Researcher: An isoleucine on a helix of our target, a transcriptional regulator, lies where CDR1 and CDR3 of a 126-residue nanobody meet.

The target sequence is: MLKIDAIAFFGSKTKLANVAGVRLASVAAWGELVPEGRAMRLQEASGGELQYDPKVYDEYRKAKRAGRLNNENHH

The starting nanobody is: QVQLVESGGGLVQPGGSLRLSCVASGFTASFASRLYMGWFRQAPGKEREGLSRISNGSSGSTSYSDSVKGRFTISRDNAKNTVYLQMNSLKPEDTAVYYCARGPGDTLDPSEWEYWGQGTQVTVSS

Computed backbone of the complex, before any changes:
């Protein structure tokens, strides 16, 4: 679940924060994805228009680990 | 990777004109038509100020802050993924770093905008 899609669906960062049950500052600190632990709540609140896919989070973690390991191991 | 890259800044005389460009790339968003592109500026020692916004929807709706209304014009070219700010009748008080941004915004509050460019310097010198 992309953070920008959740922002766009709910109409503001403030509204997204309220639906997610977090402060606005927490939404500001999020990366490219909605935190995996919040995704199901947001799927339900969107009537299924926003979708949680565990594979998206698995691929993101894999890509981030590969990029970080490559930088640390080769330099 | 979402990227916004501003260009077209520089030094200009009072009363002059500049056109800023913002090229957007790496957006993969299902609800992109609900989003906006916008222009902001920050002068030294001042808060970041919202100037203008344009919707990504087919209507291309625009709005302006009172400080730039009538002098600045926002436009877009969807084929180039580019947003422009035409700045006319420039004044020394328009000197700032100008930022392109993307967000949900029917507001010019900077805290509601999610993606930001690195900025381009505009200097209006007598």
């Amino acid at each position: 679940m992309l953070k920008i899609d959740a922002i766009a669906f709910f109409g503001s960062k403030t509204k997204l924060a309220n639906v997610a049950g977090v402060r606005l500052a927490s939404v500001a600190a999020w990366g490219e994805l909605v935190p995996e632990g919040r995704a199901m709540r947001l799927q339900e609140a969107s009537g299924g228009e926003l979708q949680y896919d565990p594979k998206v989070y698995d691929e993101y973690r894999k890509a981030k680990r590969a990029g970080r390991l490559n930088n640390e191991n080769h330099h | 990777q979402v990227q916004l890259v501003e260009s077209g800044g520089g030094l200009v005389q009072p009363g002059g004109s500049l056109r800023l460009s913002c090229v957007a790339s790496g957006f993969t968003a299902s609800f992109a038509s609900r989003l906006y592109m916008g222009w902001f500026r920050q002068a030294p020692g001042k808060e970041r100020e919202g100037l203008s916004r344009i919707s990504n929807g087919s209507s291309g709706s625009t709005s302006y802050s009172d400080s730039v209304k009538g002098r600045f014009t926002i436009s877009r070219d969807n084929a180039k993924n580019t947003v422009y700010l035409q700045m006319n009748s420039l004044k020394p008080e328009d000197t700032a770093v100008y930022y392109c941004a993307r967000g949900p915004g029917d507001t010019l509050d900077p805290s509601e905008w999610e993606y930001w460019g690195q900025g381009t310097q505009v200097t209006v010198s007598s």

How should I read the mutants?

Modeller: Every structure and outcome here is computed, so what I say about binding is a prediction from a modelled interface, with no measurement behind it. Each mutant is built on and compared with the reference, the best design so far. Numbering is sequential along each chain and follows no antibody scheme, and all swaps are in the nanobody.

Researcher: What does T28W/S30N do in CDR1?

Modeller: Thr28 grazes the target's Leu2, and Ser30 hydrogen-bonds through its backbone to the target's Asp5. The pair is predicted to be strongly deleterious, leaving no reliable model of the complex. Tryptophan may be too bulky here, but its effect can't be separated from the asparagine's.

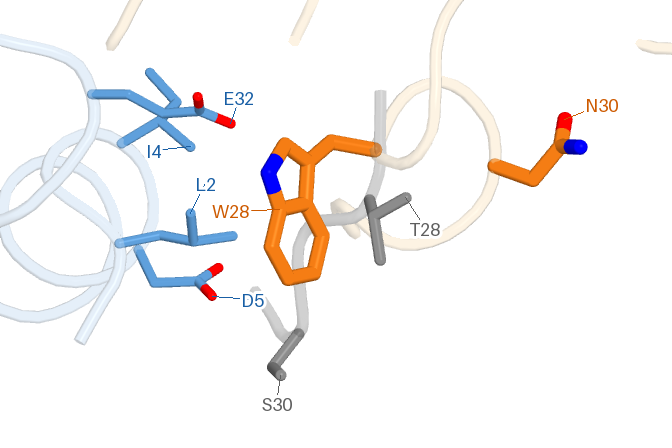
T28W/S30N near target Leu2 and Asp5, with old side chains in gray, new ones in orange and target residues in blue. Throughout, dashed lines are the polar contacts of just the one model drawn; the text goes by what most predictions agree on, which may be fewer bonds.

Researcher: And A29N/F31E, in the same loop?

Modeller: Ala29 lightly touches the target's Ile4 and Asp5. Phe31 makes a backbone hydrogen bond to Asp5 and rests against target Asp5, Phe9, Glu49 and Leu50. This mutant is predicted to be highly deleterious, and its placement is uncertain. Plausibly, glutamate gives up hydrophobic packing while bringing negative charge close to acidic residues, though Asn29 could contribute.

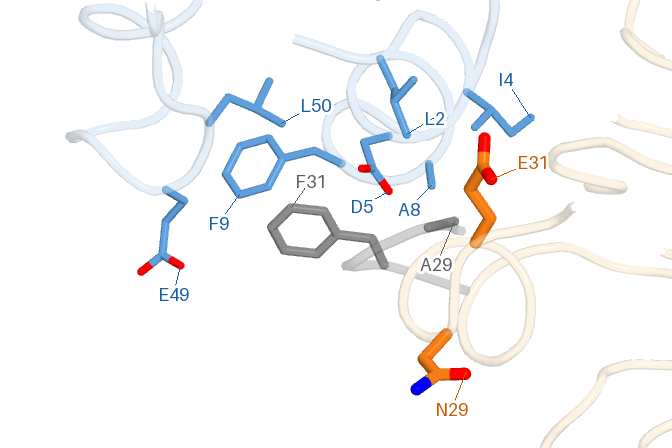
A29N/F31E beside target Ile4, Asp5, Phe9, Glu49 and Leu50.

Researcher: What about S30R?

Modeller: Ser30 offers only that backbone bond to the target's Asp5. Arginine is predicted to be beneficial, and this mutant becomes the reference. Arg30 keeps the bond and adds one to the backbone of target Glu49. A long, positive side chain probably suits this acidic edge of the site.

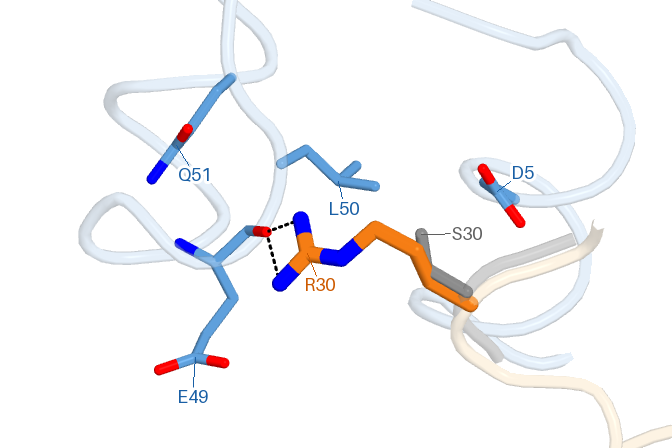
S30R with target Asp5, Glu49, Leu50 and Gln51.

Researcher: How does T28F/R30D compare?

Modeller: Thr28 skims the target's Leu2, while Arg30 bonds to its Asp5 and Glu49. The prediction is strongly deleterious, with no dependable binding arrangement. Aspartate lacks arginine's reach and may be repelled by those acids, although the new ring at 28 may also matter.

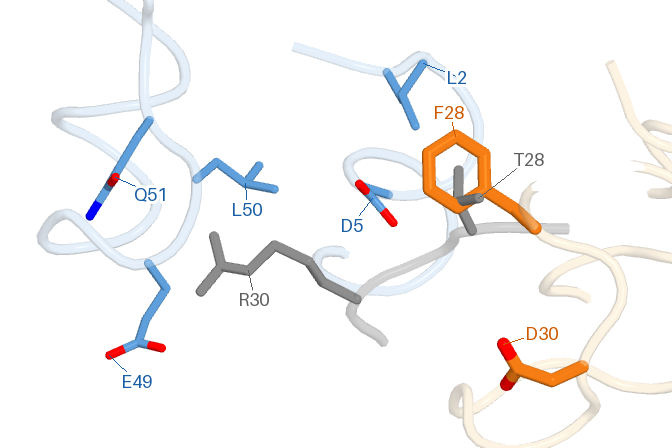
T28F/R30D near target Leu2, Asp5 and Glu49.

Researcher: And T28N/A29L?

Modeller: Both old residues make only glancing contact, Thr28 with target Leu2 and Ala29 with target Ile4 and Asp5. Together the swaps are predicted to be severely deleterious, and the nanobody can't be placed with confidence. Such light contacts don't explain the size of the loss.

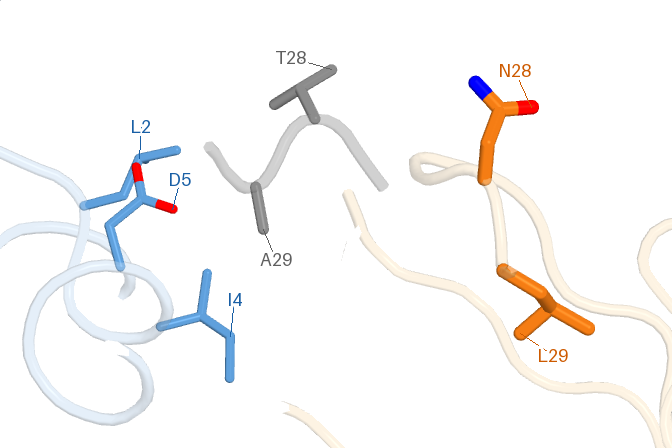
T28N/A29L beside target Leu2, Ile4 and Asp5.

Researcher: What happens with F31W?

Modeller: In this reference, Phe31 lies against the target's Asp5, Ala8, Phe9, Glu49 and Leu50. Tryptophan is predicted to be neutral, so phenylalanine stays. Trp31 covers the same residues, while the nanobody's Phe27 gains packing against target Ile4 and its Arg34 loses packing against target Phe9. The patch seems to accept a larger ring without rewarding it.

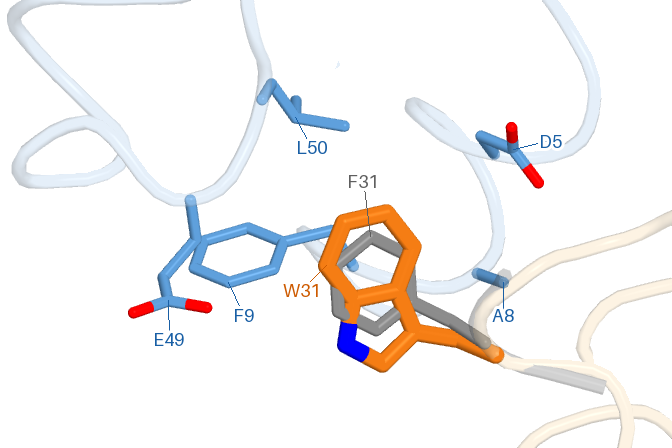
F31W with target Asp5, Ala8, Phe9, Glu49 and Leu50.

Researcher: And F31L?

Modeller: That replaces the same ring on the same patch. It is predicted to be strongly deleterious, and no trustworthy complex emerges. With its present neighbours, position 31 may need more surface than leucine supplies.

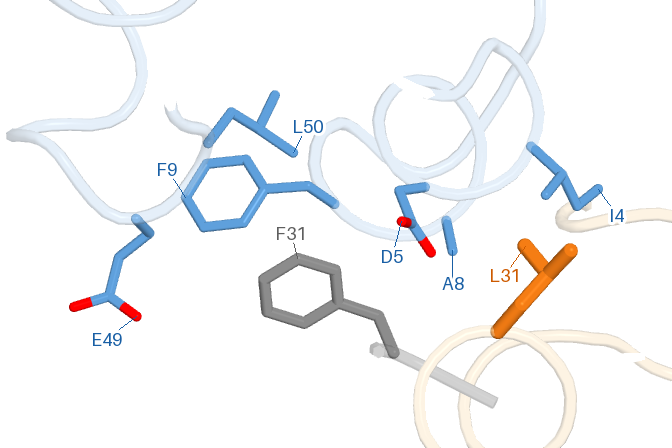
F31L beside target Asp5, Phe9, Glu49 and Leu50.

Researcher: Further along CDR1, what does R34W do?

Modeller: Arg34 leans on the target's Ala8 and Phe9 and hydrogen-bonds to the Phe9 backbone. A highly deleterious effect is predicted, with the binding geometry unresolved. A rigid indole probably can't follow the flexible arginine's path to the end of this helix.

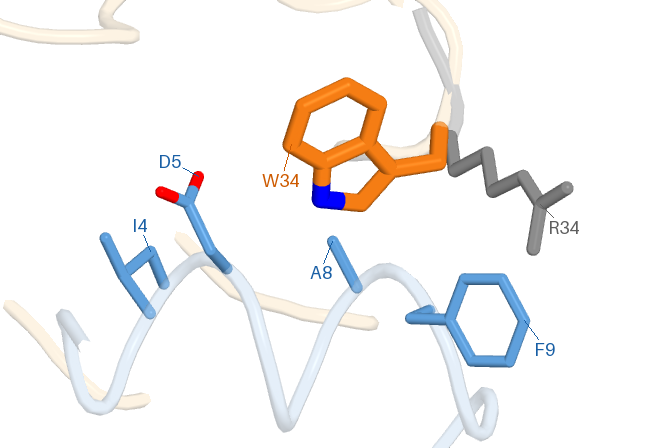
R34W near target Ala8 and Phe9.

Researcher: Turning to CDR3, what about E114D?

Modeller: Glu114 forms salt bridges with the target's Lys3 and Lys13 and packs against its Lys3, Ile4 and Ile7. Aspartate is predicted to be severely deleterious, giving no reliable placement. The charge is unchanged, so reach is the likely issue: a chain one carbon shorter may not engage both lysines.

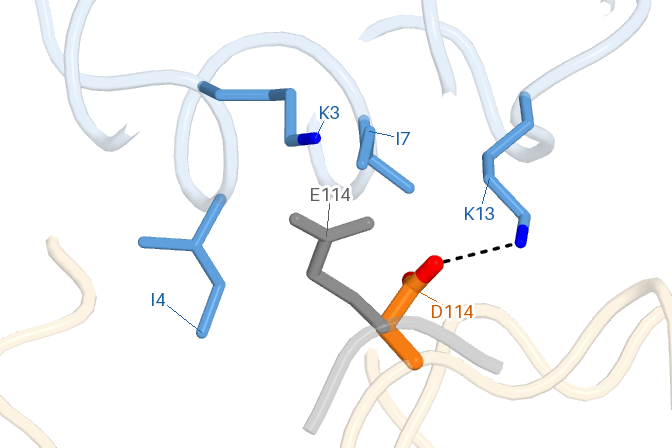
E114D with target Lys3, Ile4, Ile7 and Lys13.

Researcher: And L35V/E112N, with a swap in each loop?

Modeller: Leu35 sits against target Ile4 and Ala8. Glu112 lies along target Lys13 and hydrogen-bonds to the backbone of Lys13 and Thr14, as well as the Thr14 side chain. This pair is predicted to be strongly deleterious, and its contacts can't be assigned. Both replacements are shorter, so either might fall short of its partners.

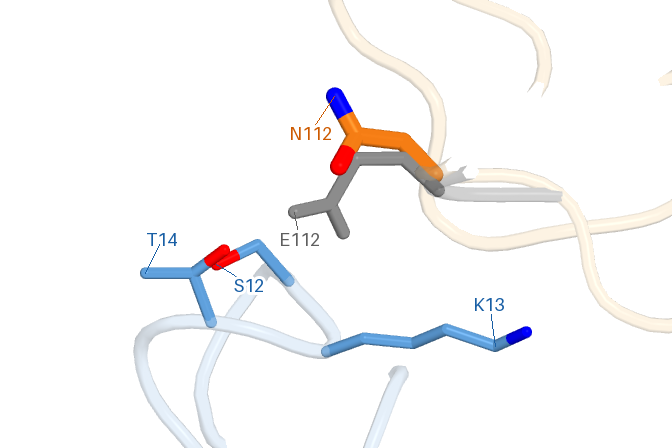
The E112N swap near target Ser12, Lys13 and Thr14.

Researcher: How does E112F/E114D fare?

Modeller: Glu112 holds the target's Lys13 and Thr14, and Glu114 bridges its Lys3 and Lys13. Changing both is predicted to be highly deleterious, again without a dependable complex. E114D is very costly alone, so this says little about phenylalanine.

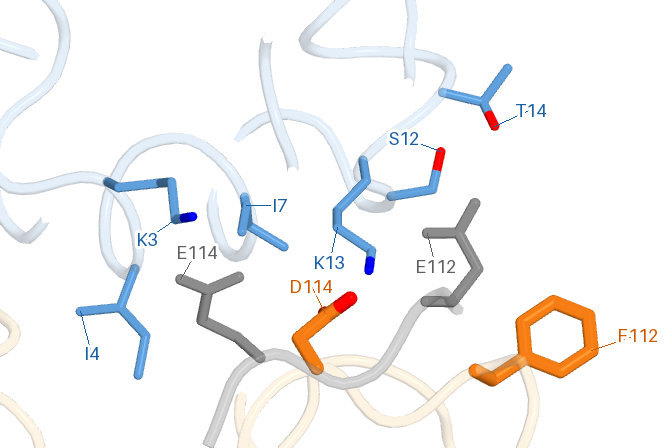
E112F/E114D beside target Lys3, Ile7, Lys13 and Thr14.

Researcher: What about E112Y by itself?

Modeller: It replaces the glutamate bonded to target Lys13 and Thr14, leaving Glu114 in place. The swap is predicted to be strongly deleterious, with no clear docking arrangement. A carboxylate readily accepts hydrogen bonds from neighbouring backbone amides and a hydroxyl, which tyrosine probably can't imitate.

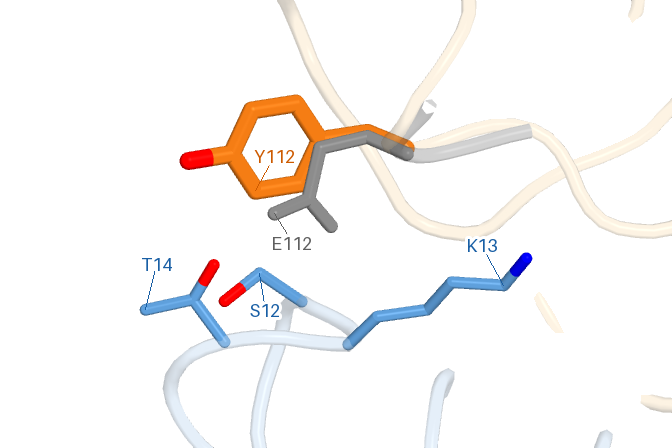
E112Y with target Ser12, Lys13 and Thr14.

Researcher: And P104E, also in CDR3?

Modeller: Pro104 nestles against the target's Ile7, Gly11 and Ser12. Glutamate is predicted to be severely deleterious, leaving the nanobody's position in doubt. Proline may both stiffen the loop and supply a compact nonpolar surface, and a flexible charged chain would do neither.

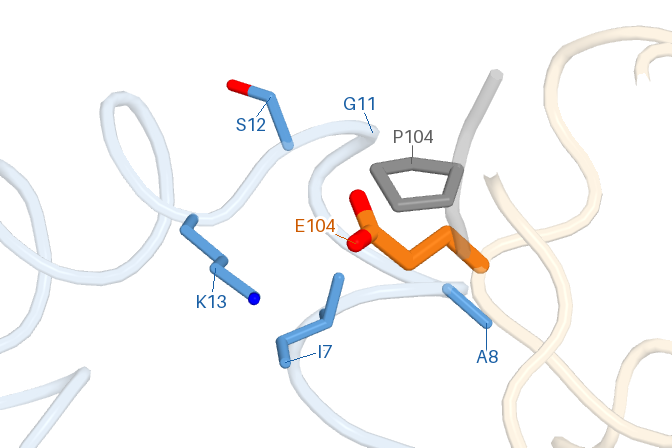
P104E near target Ile7, Gly11 and Ser12.

Researcher: What does R34Q/Y115F do?

Modeller: Arg34 contacts target Ala8 and Phe9, and Tyr115 in CDR3 rests on target Ile4. This mutant is predicted to be deleterious, so the reference stands. Phe115 still packs against Ile4, but Gln34 only brushes Ala8 and Phe9 and lacks the backbone bond. That suggests the loss comes from position 34, though neither swap is isolated.

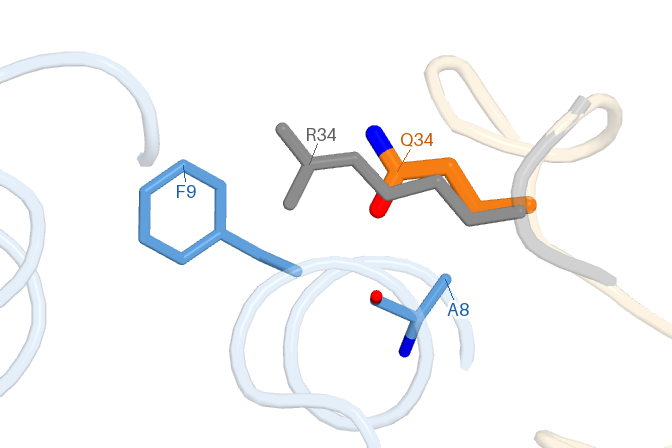
The R34Q swap beside target Ala8 and Phe9.

Researcher: How about A29S/G105L?

Modeller: Ala29 just reaches target Ile4 and Asp5, and Gly105 in CDR3 has no consistent contact. The pair is predicted to be beneficial and joins S30R in the reference. Ser29 hydrogen-bonds to Asp5, and Leu105 covers target Ile7, Gly11 and Ser12.

The nanobody also shifts. Its Arg30 trades the bond to target Glu49 for bonding and packing with Gln51, and its Pro104 gains contact with Ile4. Its Arg34 loses the packing against Ala8 and the bond to the Phe9 backbone. The gain could come from the serine's bond, the leucine's surface or the rearrangement.

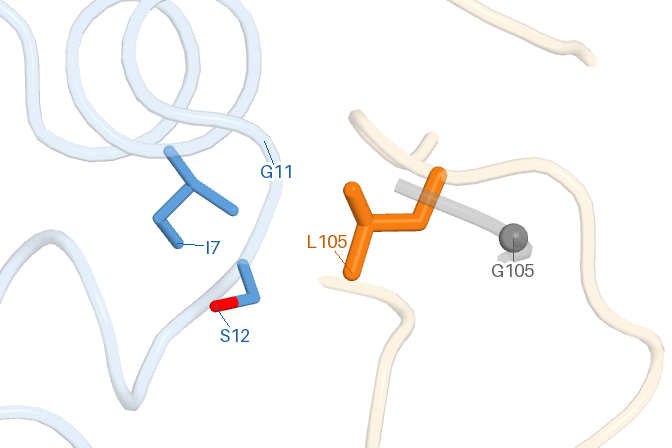
The G105L swap with target Ile7, Gly11 and Ser12.

Researcher: What does T28M do on that background?

Modeller: Thr28 still only grazes the target's Leu2. Methionine is predicted to be neutral and isn't kept. It touches Leu2 just as lightly, so its extra length apparently finds nothing to hold.

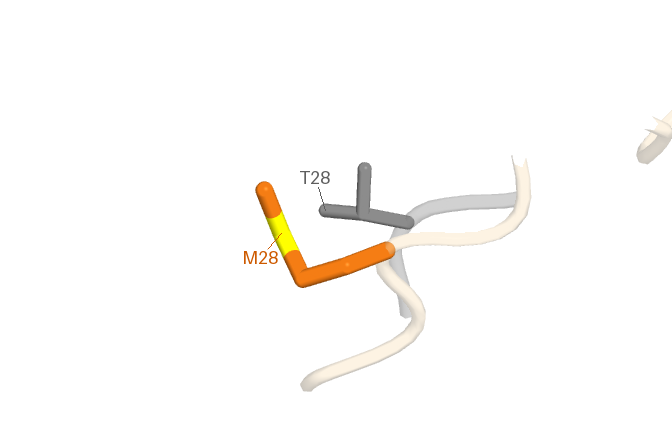
T28M, with no target residue close enough to be drawn.

Researcher: And R102Y?

Modeller: Arg102, in CDR3, makes marginal contact with target Ile4. The prediction is neutral, and arginine stays. Tyr102 is equally peripheral, while the nanobody's Arg30 loses its hold on target Gln51, which suggests that contact matters little.

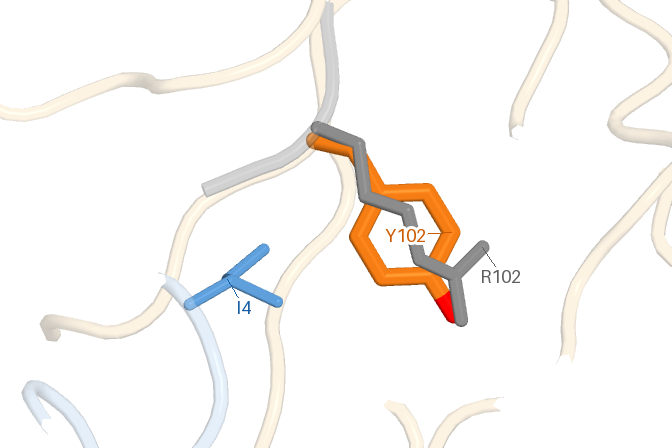
R102Y near target Ile4.

Researcher: What about T28V/S29H?

Modeller: Thr28 brushes target Leu2, and Ser29 bonds to target Asp5. These swaps are predicted to be strongly deleterious. Val28 skims Leu2 and Ile4, His29 finds no lasting partner, and Arg30 lets go of the target's Asp5 and Gln51. The nanobody gains a backbone bond from Gln1 to target Glu32 and packing from Phe31 to Leu2, evidently without compensating. Histidine may be too large for the serine's place, though valine could share the blame.

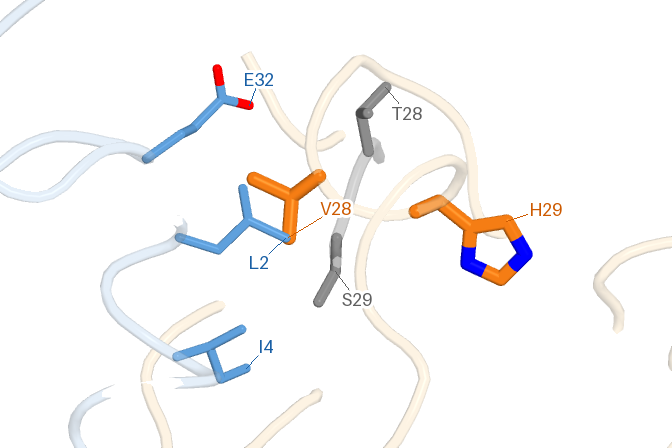
T28V/S29H with target Leu2, Ile4 and Glu32.

Researcher: And F31L/L35H?

Modeller: Phe31 here lies against target Asp5, Phe9, Glu49 and Leu50, and Leu35 against target Ile4. The combination is predicted to be beneficial and becomes the reference. Leu31 keeps only Asp5 and Phe9, while His35 retains Ile4 and adds a hydrogen bond to Asp5. The nanobody's Arg30 loses its bonds to Asp5 and Gln51.

F31L alone is predicted to be strongly deleterious on the earlier reference, so context matters. The histidine's bond may offset the smaller side chain at 31, but Ser29 and Leu105 are now present too.

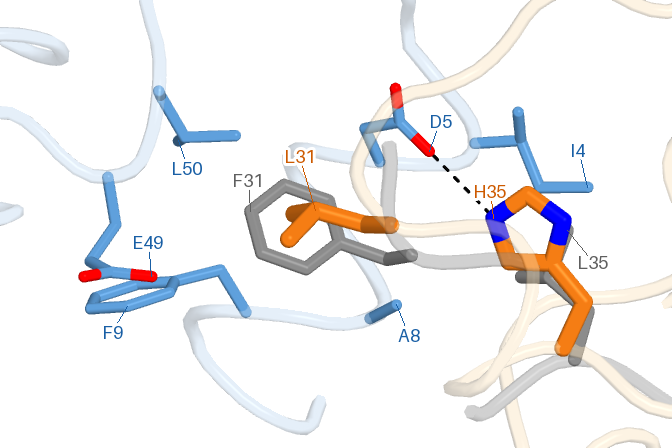
F31L/L35H beside target Ile4, Asp5, Phe9, Glu49 and Leu50.

Researcher: Which design is best overall?

Modeller: The one carrying A29S/S30R/F31L/L35H/G105L. It is predicted to bind far better than the start, with a confidently modelled interface.

Its sequence is: QVQLVESGGGLVQPGGSLRLSCVASGFTSRLASRHYMGWFRQAPGKEREGLSRISNGSSGSTSYSDSVKGRFTISRDNAKNTVYLQMNSLKPEDTAVYYCARGPLDTLDPSEWEYWGQGTQVTVSS

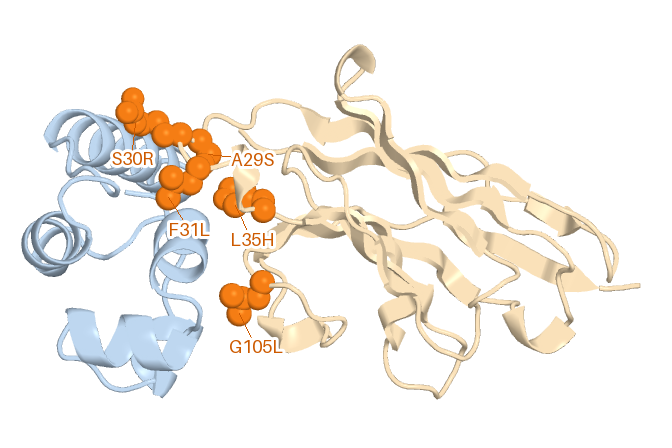
The whole final complex, with the target in pale blue, the nanobody in pale orange and side chains that differ from the start as orange spheres.

Researcher: So what does this target want from a binder?

Modeller: The predictions favor surrounding the target's Ile4, here with the nanobody's Phe27, His35, Arg102, Pro104, Glu114 and Tyr115, the last also bonding to target Glu32. Next door, target Asp5 suits hydrogen-bond donors, a small serine at 29 and histidine at 35.

In CDR1, they also favor arginine at 34 and a hydrophobic residue at 31, both against target Phe9. Either ring tried at 31 serves, whereas leucine is favored only in the final combination. Arginine beats serine at 30, although its contacts don't persist in the best design.

In CDR3, they favor a full-length glutamate at 114 between the target's Lys3 and Lys13, proline at 104, and leucine at 105 over target Ile7, Gly11 and Ser12, with its credit shared with Ser29. Glutamate at 112 is worth keeping on the earlier evidence, though it isn't among the final design's main contacts.

They disfavor shortening Glu114, putting an acid at 104, or placing the aromatics tried at 34 and 112. Acids at 30 or 31 and larger residues at 29 also look risky, though that evidence comes only from paired swaps.